# A nanobody against the ribosomal silencing factor RsfS

The starting design is a 112-residue nanobody that rests its CDR2 on a sheet and neighbouring loop of bacterial RsfS, while CDR1 and CDR3 meet a helical patch alongside. All structures and changes in binding described here come from computational prediction, not from experiment.

Target sequence: MAGRIASIASDRKAIDLVVVDLRGMVGYTDFFVVCSGNTERQTKAIHDAVYRELKDGAALLPRRSEGLGEARWILLDYLDVVLHVFTPDAREFYRLENLWGDAPKRVVE

Starting nanobody: EVQLVESGGGLVQAGGSLRLSCVASGIVSDLNNMAWYRQPPGNERDWVATILRSLGYSADSVKGRFTVSRDNAKNTLYLQMNSLEPEDTATYYCWDNARRIWGQGTLVTVSS

In silico complex, binder last:
């Protein structure tokens, strides 16, 4: 599922896409998928693509979606995987991928 | 400038509950990436819990007993501590992960 979300985001031109493996560290979720859109419009477009394709292609809805109003940091909570979409400035400010510094990370090209 | 002030600490019997508060004051935009740490006497600060927007995460040592939450209208982060044990005795600190700011701490003492 993390790979599928990452692929959809990449196809919508998400940049600096990283999968953070949280298994065995926090116990609440397995992965964060973290990426950037250069503008708030692009972050929304990435969110919409992931939401739509999982809904239409896999009948999966997120438990929640947050941050669409300002679109500087949007999250989609699919329980086992949480997608985070940032503008570059917000990503640098919040520093999400460093919270559990020992967590394995995989850059997605 | 942002300041974090913790409160709600005190003396409690083992098995009891406390709720800690961390009030953010000054120029504060949000409480979207906040944490609780604790420092037991004579030891280093340990991570306790983190909140990312509405998503809460806790260390294994307190999982199921401690819950982090927030009230953005009050600029307040909470830590609900249930089933307290003497090993939970520590000074509890609020931490803003984005701004890298500590609060002054609130002491929790859990007696047998």
């Amino acid at each position: 599922m993390a790979g599928r979300i990452a692929s959809i985001a990449s196809d919508r031109k998400a940049i600096d896409l990283v999968v953070v493996d949280l298994r065995g560290m926090v116990g609440y979720t397995d992965f964060f998928v973290v990426c950037s859109g250069n503008t708030e419009r692009q972050t929304k477009a990435i969110h919409d693509a992931v939401y739509r394709e999982l809904k239409d292609g896999a009948a999966l809805l997120p438990r929640r979606s947050e941050g669409l109003g300002e679109a500087r940091w949007i999250l989609l909570d699919y329980l086992d995987v949480v997608l985070h979409v940032f503008t570059p400035d917000a990503r640098e400010f919040y520093r999400l991928e460093n919270l559990w510094g020992d967590a394995p990370k995989r850059v997605v090209e | 400038e942002v300041q974090l002030v913790e409160s709600g600490g005190g003396l409690v019997q083992a098995g009891g509950s406390l709720r800690l508060s961390c009030v953010a004051s000054g120029i504060v935009s949000d409480l979207n990436n906040m944490a609780w740490y604790r420092q037991p006497p004579g030891n280093e600060r340990d991570w306790v819990a983190t909140i990312l927007r509405s998503l809460g995460y806790s260390a294994d040592s307190v999982k199921g007993r401690f819950t982090v939450s927030r009230d953005n209208a009050k600029n307040t982060l909470y830590l609900q501590m249930n089933s307290l044990e003497p090993e939970d005795t520590a000074t509890y600190y609020c931490w803003d992960n984005a701004r890298r700011i500590w609060g002054q701490g609130t002491l929790v003492t859990v007696s047998s």

Numbering runs sequentially along each chain, without an antibody scheme. The nanobody's CDR2 covers a largely hydrophobic surface of target Tyr28, Phe32, Trp73, Leu75 and Trp100, edged by charged Arg64 and Glu66. The helical patch offers target Phe93, Tyr94 and Leu99. Each round makes replacements in the baseline, the best nanobody so far, and is compared with it.

## CDR2 and its neighbours

Round 1 makes R53M and Y57L. Binder Arg53 lies across target Glu66, Trp73 and Leu75 and hydrogen-bonds to the Trp73 backbone; binder Tyr57 sits among target Val26, Tyr28, Phe32 and Trp100. Predicted affinity is higher, and this becomes the baseline. Both new side chains keep their packing partners, though the hydrogen bond goes, and binder Ser58 gains a backbone bond with target Gly27. Smaller, apolar residues may let CDR2 settle closer.

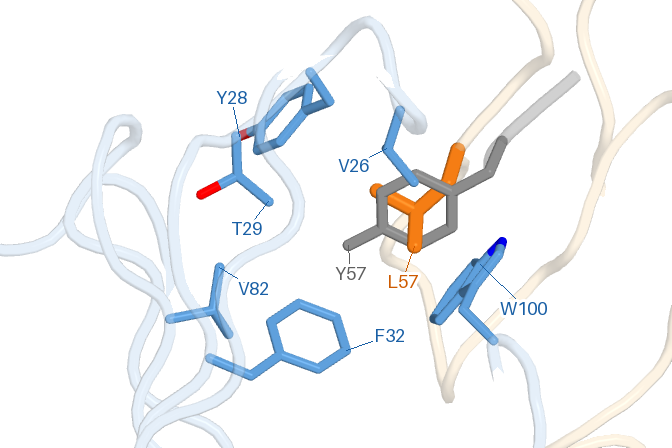
Y57L near target Val26, Tyr28, Phe32 and Trp100, with the old side chain gray, the new one orange and target residues blue. Here and below, any dashes link polar atoms that lie close in one sampled model; the text goes by what most predictions agree on, which may be fewer bonds.

Round 2 pairs L52M with L57F. Binder Leu52 contacts target Phe32, Trp73 and Leu96, and binder Leu57 occupies the former tyrosine site. The pair is predicted to be damaging. Met52 additionally reaches target Trp100, but Phe57 loses both that residue and target Val26. As with tyrosine, a ring may fit here less well than leucine.

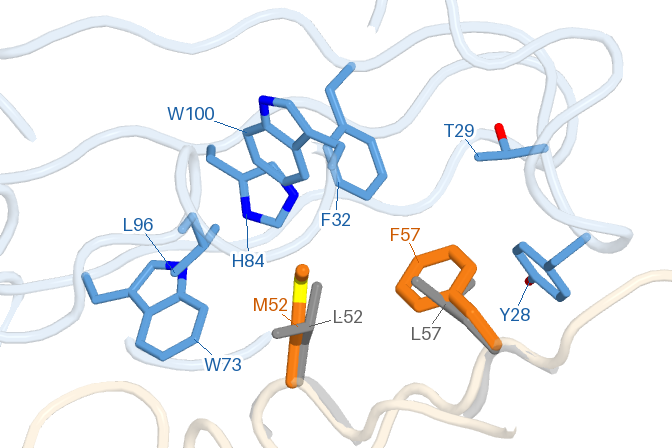
L52M and L57F with target Tyr28, Phe32, Trp73 and Trp100.

Round 3 combines M53A, S54N, L55M and R100K. Binder Met53 covers target Glu66, Trp73 and Leu75, and binder Ser54 hydrogen-bonds to target Arg64 and Glu66. Binder Leu55 meets target Tyr28, Leu75 and Val82, while binder Arg100 lies against target Arg95. Predicted affinity is much lower. Ala53 scarcely reaches its neighbours and Asn54 loses the side-chain bond to Arg64, both plausible costs. Met55 adds target Phe32, and Lys100 leaves two positive charges together.

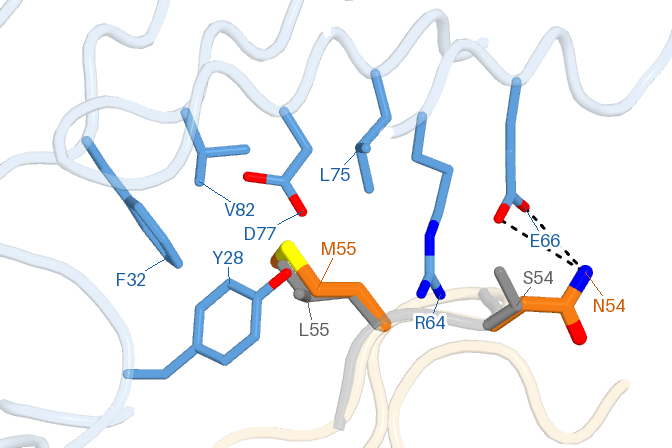
L55M and S54N with target Tyr28, Arg64, Glu66 and Leu75.

Round 4 brings D30L, N33L, L55Y and R100Y. Binder Asp30 and Asn33 hydrogen-bond to target Tyr94, the latter to its backbone; binder Leu55 and Arg100 sit as before. The model predicts lower affinity. Leu33 picks up hydrophobic contacts and Tyr100 removes the charge repulsion, but both bonds to Tyr94 go. Tyr55 trades target Tyr28 for Asp77, and binder Ser54 loses a bond to target Arg64. These losses may outweigh the added packing.

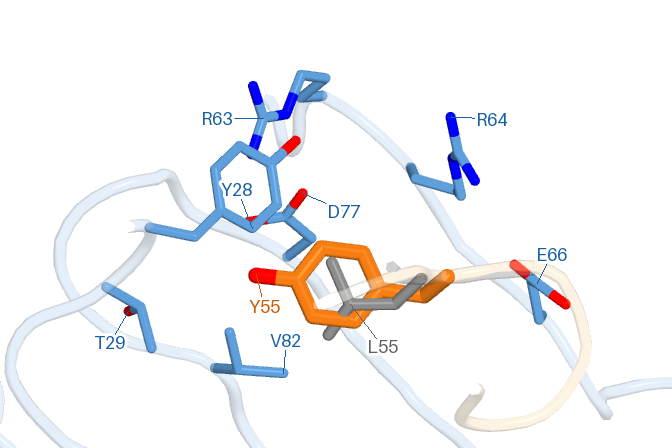
L55Y with target Tyr28, Arg64, Asp77 and Val82.

In round 5, L55Y comes with R100P, replacing the leucine on target Tyr28, Leu75 and Val82 and the arginine beside target Arg95. This is predicted to be damaging. Pro100 only grazes Arg95. Tyr55 again exchanges Tyr28 for target Asp77, also touching Phe32, while binder Trp47 and Leu57 lose target Trp100. The larger ring may displace the neighbouring stretch of CDR2.

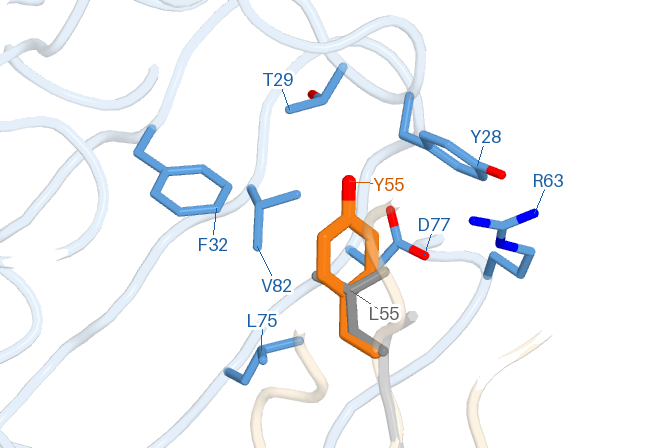
L55Y with target Phe32, Leu75, Asp77 and Val82.

Round 6 makes L55W and L57F, at the two leucines that share target Tyr28. Affinity is predicted to be lower. Trp55 spreads over target Thr29, Phe32 and Asp77 but leaves Leu75, and Phe57 leaves Phe32. The backbone bond from binder Ser58 to target Gly27 disappears, suggesting that the extra bulk shifts CDR2 against the target loop.

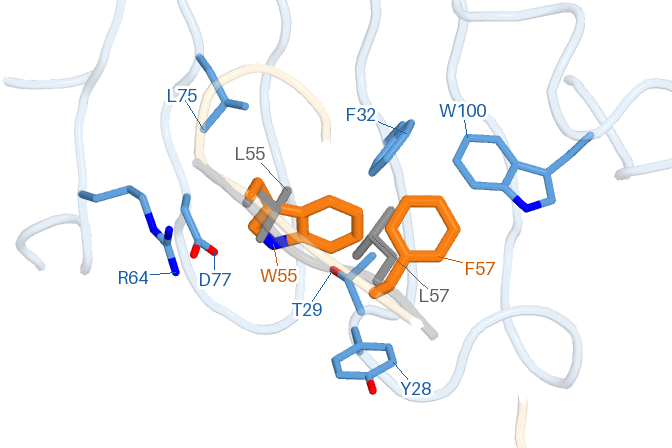
L55W and L57F with target Tyr28, Phe32, Leu75 and Trp100.

Round 7 joins S54N to A98L. Binder Ser54 bonds to target Arg64 and Glu66 through both backbone and side chain, and binder Ala98 rests on target Phe93 and Tyr94. Lower affinity is predicted. Leu98 finds no new partner, and Asn54 keeps only the backbone bonds. An amide probably cannot reproduce the short hydroxyl's geometry.

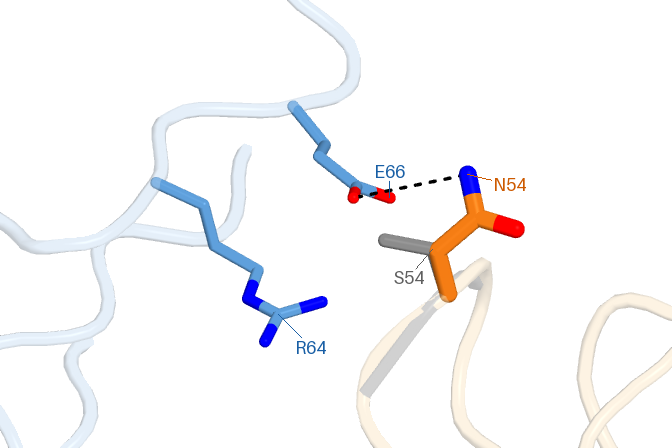
S54N beside target Arg64 and Glu66.

## CDR1, CDR3 and the edges of CDR2

Round 8 changes CDR1 with N32K and N33V. In the starting design, binder Asn32 touches target Trp73 and Tyr94, and binder Asn33 bonds to the Tyr94 backbone. The pair is predicted to be advantageous and becomes the baseline. Lys32 forms a salt bridge with target Glu70 and a hydrogen bond to Tyr94, while Val33 gives up the backbone bond and packs against both aromatic rings. Either the charge pairing or the compact hydrophobic contact could account for the gain.

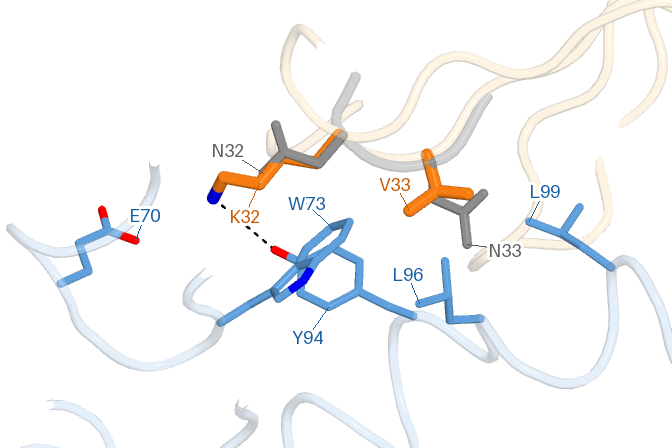
N32K and N33V with target Glu70, Trp73 and Tyr94.

Round 9 makes T50F, L52W, S58K and A98D. Binder Thr50 touches target Trp100, and binder Leu52 meets target Phe32, Trp73 and Leu96. Binder Ser58 has its backbone bond to target Gly27, and binder Ala98 contacts target Phe93. The set is predicted to be severely damaging. Trp52 reaches more residues and Lys58 keeps the bond, but Phe50 moves to target Leu99 and Asp98 hardly touches Phe93. Crowding by two large rings, or a carboxylate beside an aromatic surface, may be responsible.

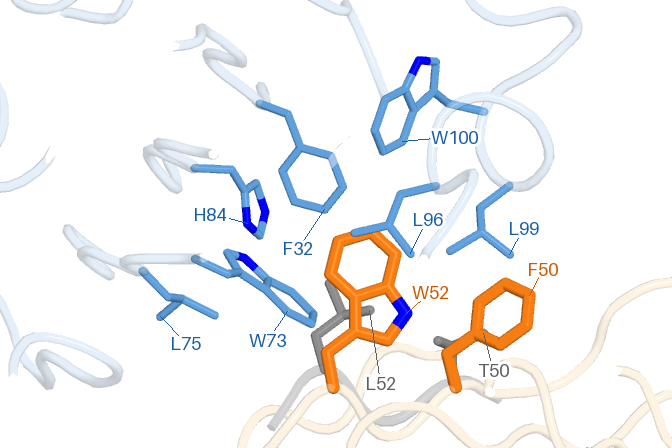
L52W and T50F with target Phe32, Trp73, Leu99 and Trp100.

Round 10 combines D30P, A59P, N97M and A98L. Binder Asp30 bonds to target Tyr94, and binder Ala59 just brushes target Met25. Binder Asn97 bonds to the backbone of target Tyr94 and Arg95, with binder Ala98 on target Phe93. Predicted affinity is lower. Pro30 has no stable contact, Pro59 remains peripheral, and Leu98 adds Tyr94. Met97 packs against target Leu99 but cannot supply the amide's hydrogen bonds, a likely cost.

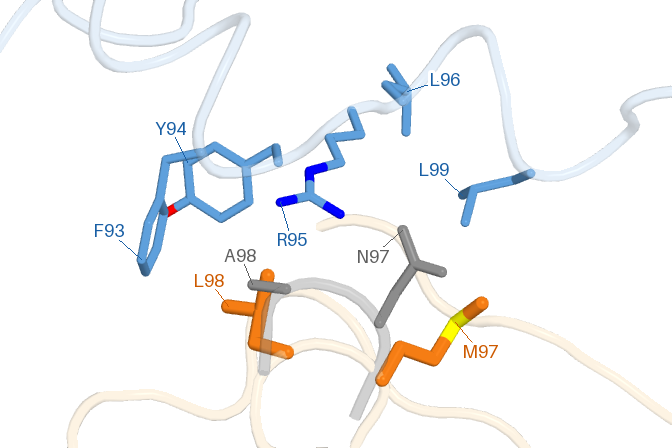
N97M and A98L with target Phe93, Tyr94, Arg95 and Leu99.

Round 11 makes S54Y and N97R, replacing the serine bonded to target Arg64 and Glu66 and the asparagine bonded to the backbone of target Tyr94 and Arg95. The predicted affinity is far lower. Tyr54 retains only the backbone bond to Arg64, perhaps because its hydroxyl sits too far out. Arg97 keeps the hydrogen bonds but lays a positive side chain against Arg95.

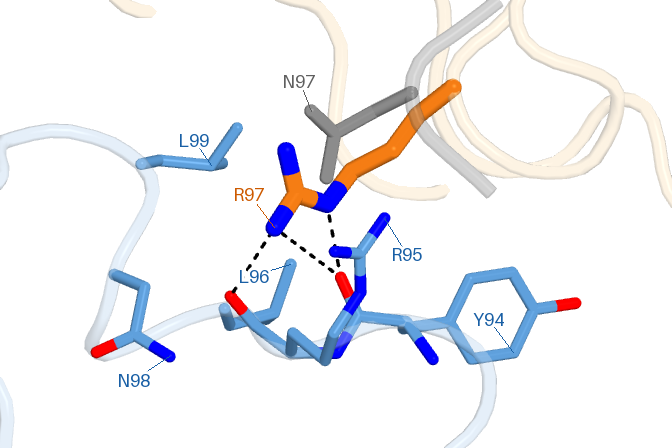
N97R with target Tyr94, Arg95 and Leu99.

Round 12 brings M34P, S54T, A98P and R100Q. Binder Met34 has no stable target contact, and binder Ser54 bonds to target Arg64 and Glu66. Binder Ala98 touches target Phe93, and binder Arg100 faces target Arg95. The combination is predicted to be advantageous and is carried forward as the baseline. Thr54 preserves the hydrogen bonds and adds packing on Glu66, Pro98 covers target Tyr94 as well as Phe93, and Gln100 touches Arg95 without repelling it. Pro34 stays off the interface, and binder Asp30 loses Tyr94. Better packing and relief of repulsion may both contribute, though no replacement can be credited alone.

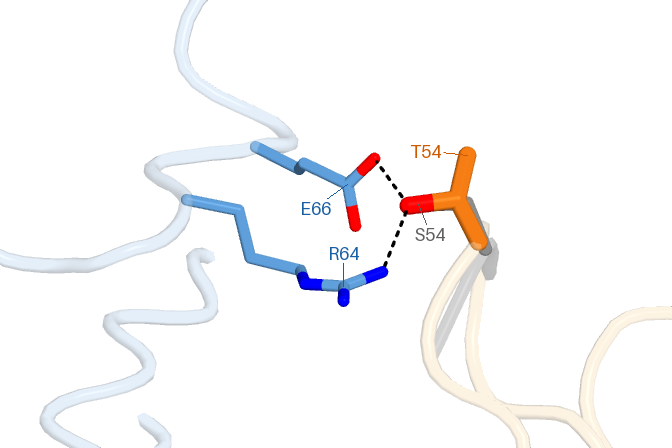
S54T beside target Arg64 and Glu66.

## The centre of the interface and its flanks

Round 13 pairs M53K with A59S. Binder Met53 now spans target Glu66, Gly67, Trp73 and Leu75, while binder Ala59 skims target Met25 and Gly27. Affinity is predicted to be lower. Lys53 bonds to the Trp73 backbone, as arginine did, but loses Gly67 and forms no salt bridge with Glu66. Ser59 adds nothing, and binder Lys63 loses Gly27. Position 53 seems to suit a long, neutral side chain.

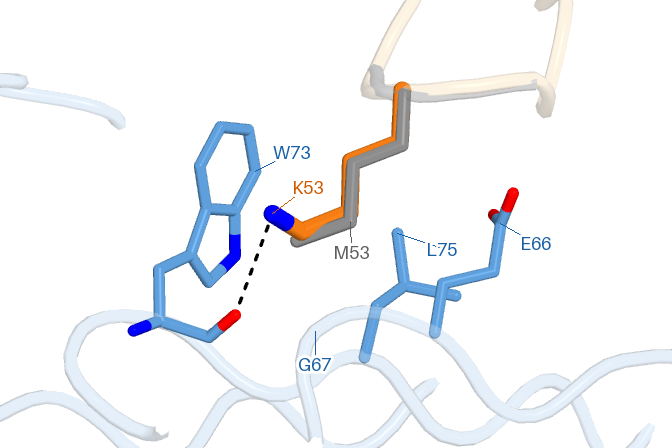
M53K with target Glu66, Gly67, Trp73 and Leu75.

Round 14 makes L52R and S58G, at the leucine on target Phe32, Trp73 and Leu96 and the serine bonded to target Gly27. The pair is predicted to be highly damaging. The model cannot place this nanobody reliably, so its contacts are unknown. A charge in that hydrophobic site would probably be costly, and glycine may loosen the backbone.

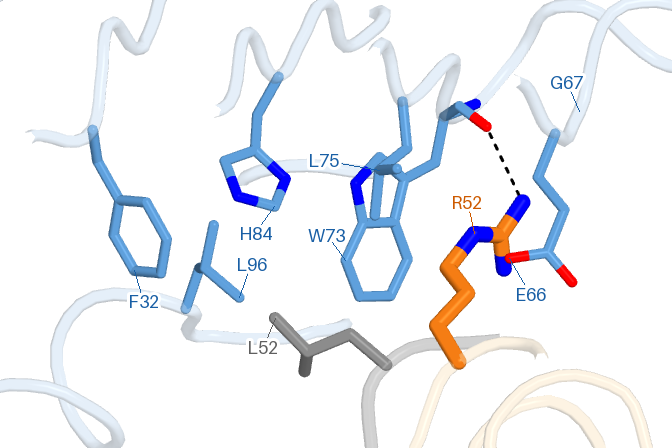
L52R with target Phe32, Trp73 and Leu96.

In round 15 the replacements are T50Y and R99V. Binder Thr50 contacts target Leu99 and Trp100, and binder Arg99 only grazes target Phe93. Much lower affinity is predicted. Tyr50 keeps the same partners and Val99 has none, while binder Asn97 loses bonds to target Arg95 and Asn98. Like phenylalanine earlier, tyrosine may be too bulky at position 50.

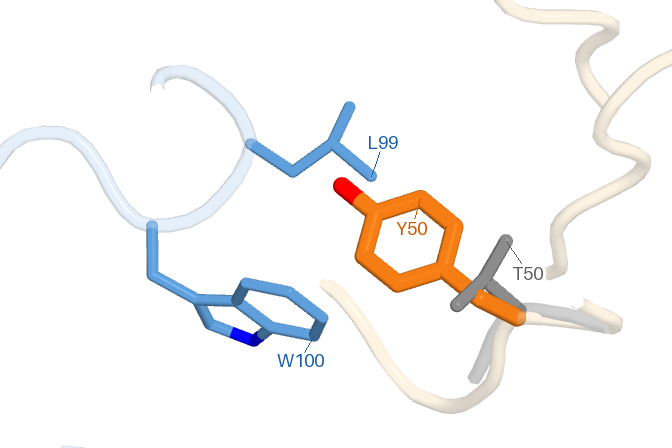
T50Y beside target Leu99 and Trp100.

Round 16 combines S58T and N97R. Binder Ser58 bonds to target Gly27; binder Asn97 bonds to target Asn98 and the backbone of Tyr94 and Arg95. Predicted affinity is again far lower. Thr58 keeps its bond, whereas Arg97 loses Tyr94 and presses against Arg95. With round 11, this suggests that a long, positive side chain fits poorly here.

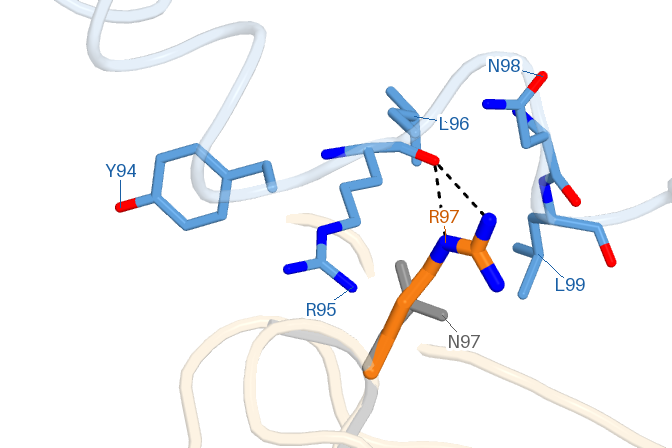
N97R with target Tyr94, Arg95 and Asn98.

Round 17 makes V33T and L52M. Binder Val33 packs against target Trp73, Tyr94 and Leu99, and binder Leu52 against target Phe32, Trp73 and Leu96. These modest replacements are predicted to be strongly damaging. Thr33 gains a bond to the Tyr94 backbone but packs only against Trp73; Met52 keeps its partners and adds target His84. Lost hydrophobic packing may matter, although the contacts do not fully explain so large a drop.

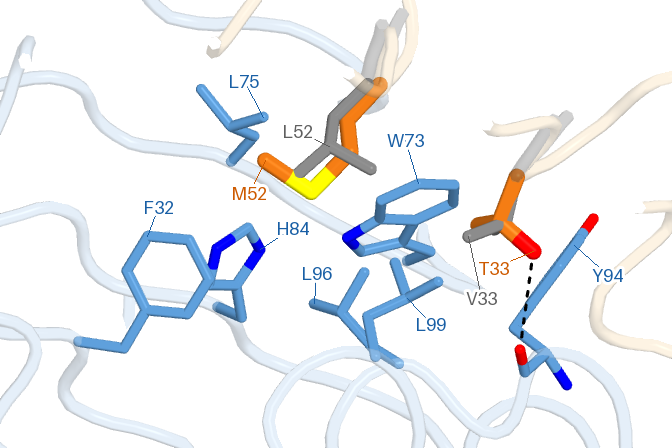
V33T and L52M with target Phe32, Trp73, His84 and Tyr94.

Round 18 pairs K32F with L55A. Binder Lys32 now touches only target Tyr94, while binder Leu55 meets target Tyr28, Arg64, Leu75 and Val82. The model predicts much lower affinity. Phe32 of the binder still contacts Tyr94, but Ala55 retains only Tyr28, and binder Thr54 loses its backbone bond to Arg64. Shortening the leucine probably leaves a gap over the sheet.

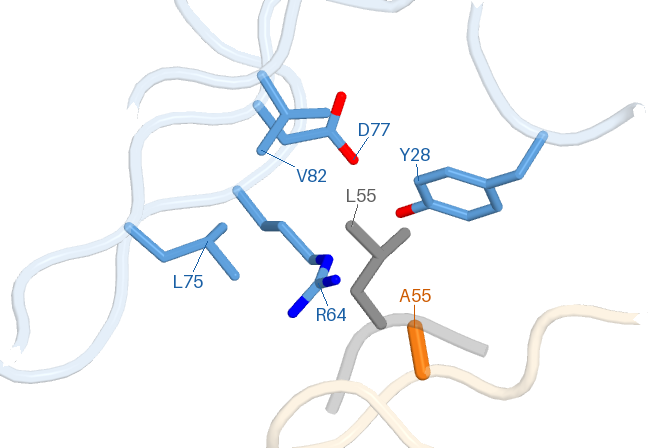
L55A with target Tyr28, Arg64, Leu75 and Val82.

## The whole interface

The best design is the round 12 baseline, carrying N32K, N33V, M34P, R53M, S54T, Y57L, A98P and R100Q. Its predicted affinity is much higher than at the start, and its interface is modelled with confidence.

Final nanobody: EVQLVESGGGLVQAGGSLRLSCVASGIVSDLKVPAWYRQPPGNERDWVATILMTLGLSADSVKGRFTVSRDNAKNTLYLQMNSLEPEDTATYYCWDNPRQIWGQGTLVTVSS

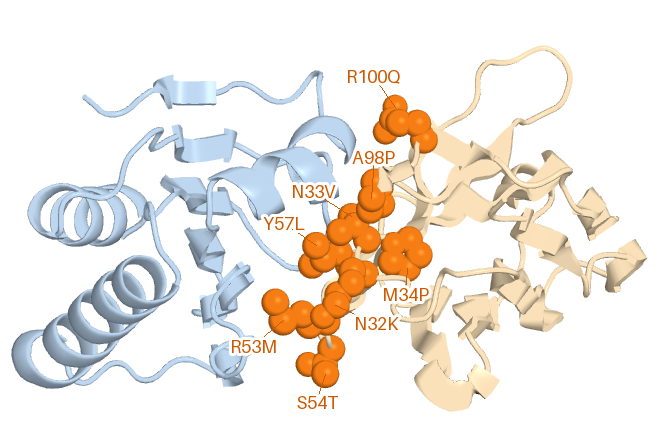
The whole final complex, with the target pale blue, the nanobody pale orange and side chains that differ from the start as orange spheres.

Since every round changes several residues, preferences at single positions are inferences. The predictions favor medium-sized aliphatic side chains across CDR2: binder Leu52, Met53, Leu55 and Leu57 cover target Tyr28, Phe32, Trp73, Leu75 and Trp100. They favor a short hydroxyl at binder position 54, preferably threonine, for target Arg64 and Glu66, with binder Ser58 kept against target Gly27. Around the helical patch, they favor binder Val33, Thr50 and Pro98 for compact packing, Asn97 for backbone hydrogen bonds and neutral Gln100 beside target Arg95. Binder Lys32 is retained, though its salt bridge does not persist.

The predictions argue against aromatic rings at binder positions 50, 52, 54, 55 and 57, alanine at 53 or 55, and positive charge at 52, 53 or 97. On this target, a close fit appears to matter more than reaching additional residues.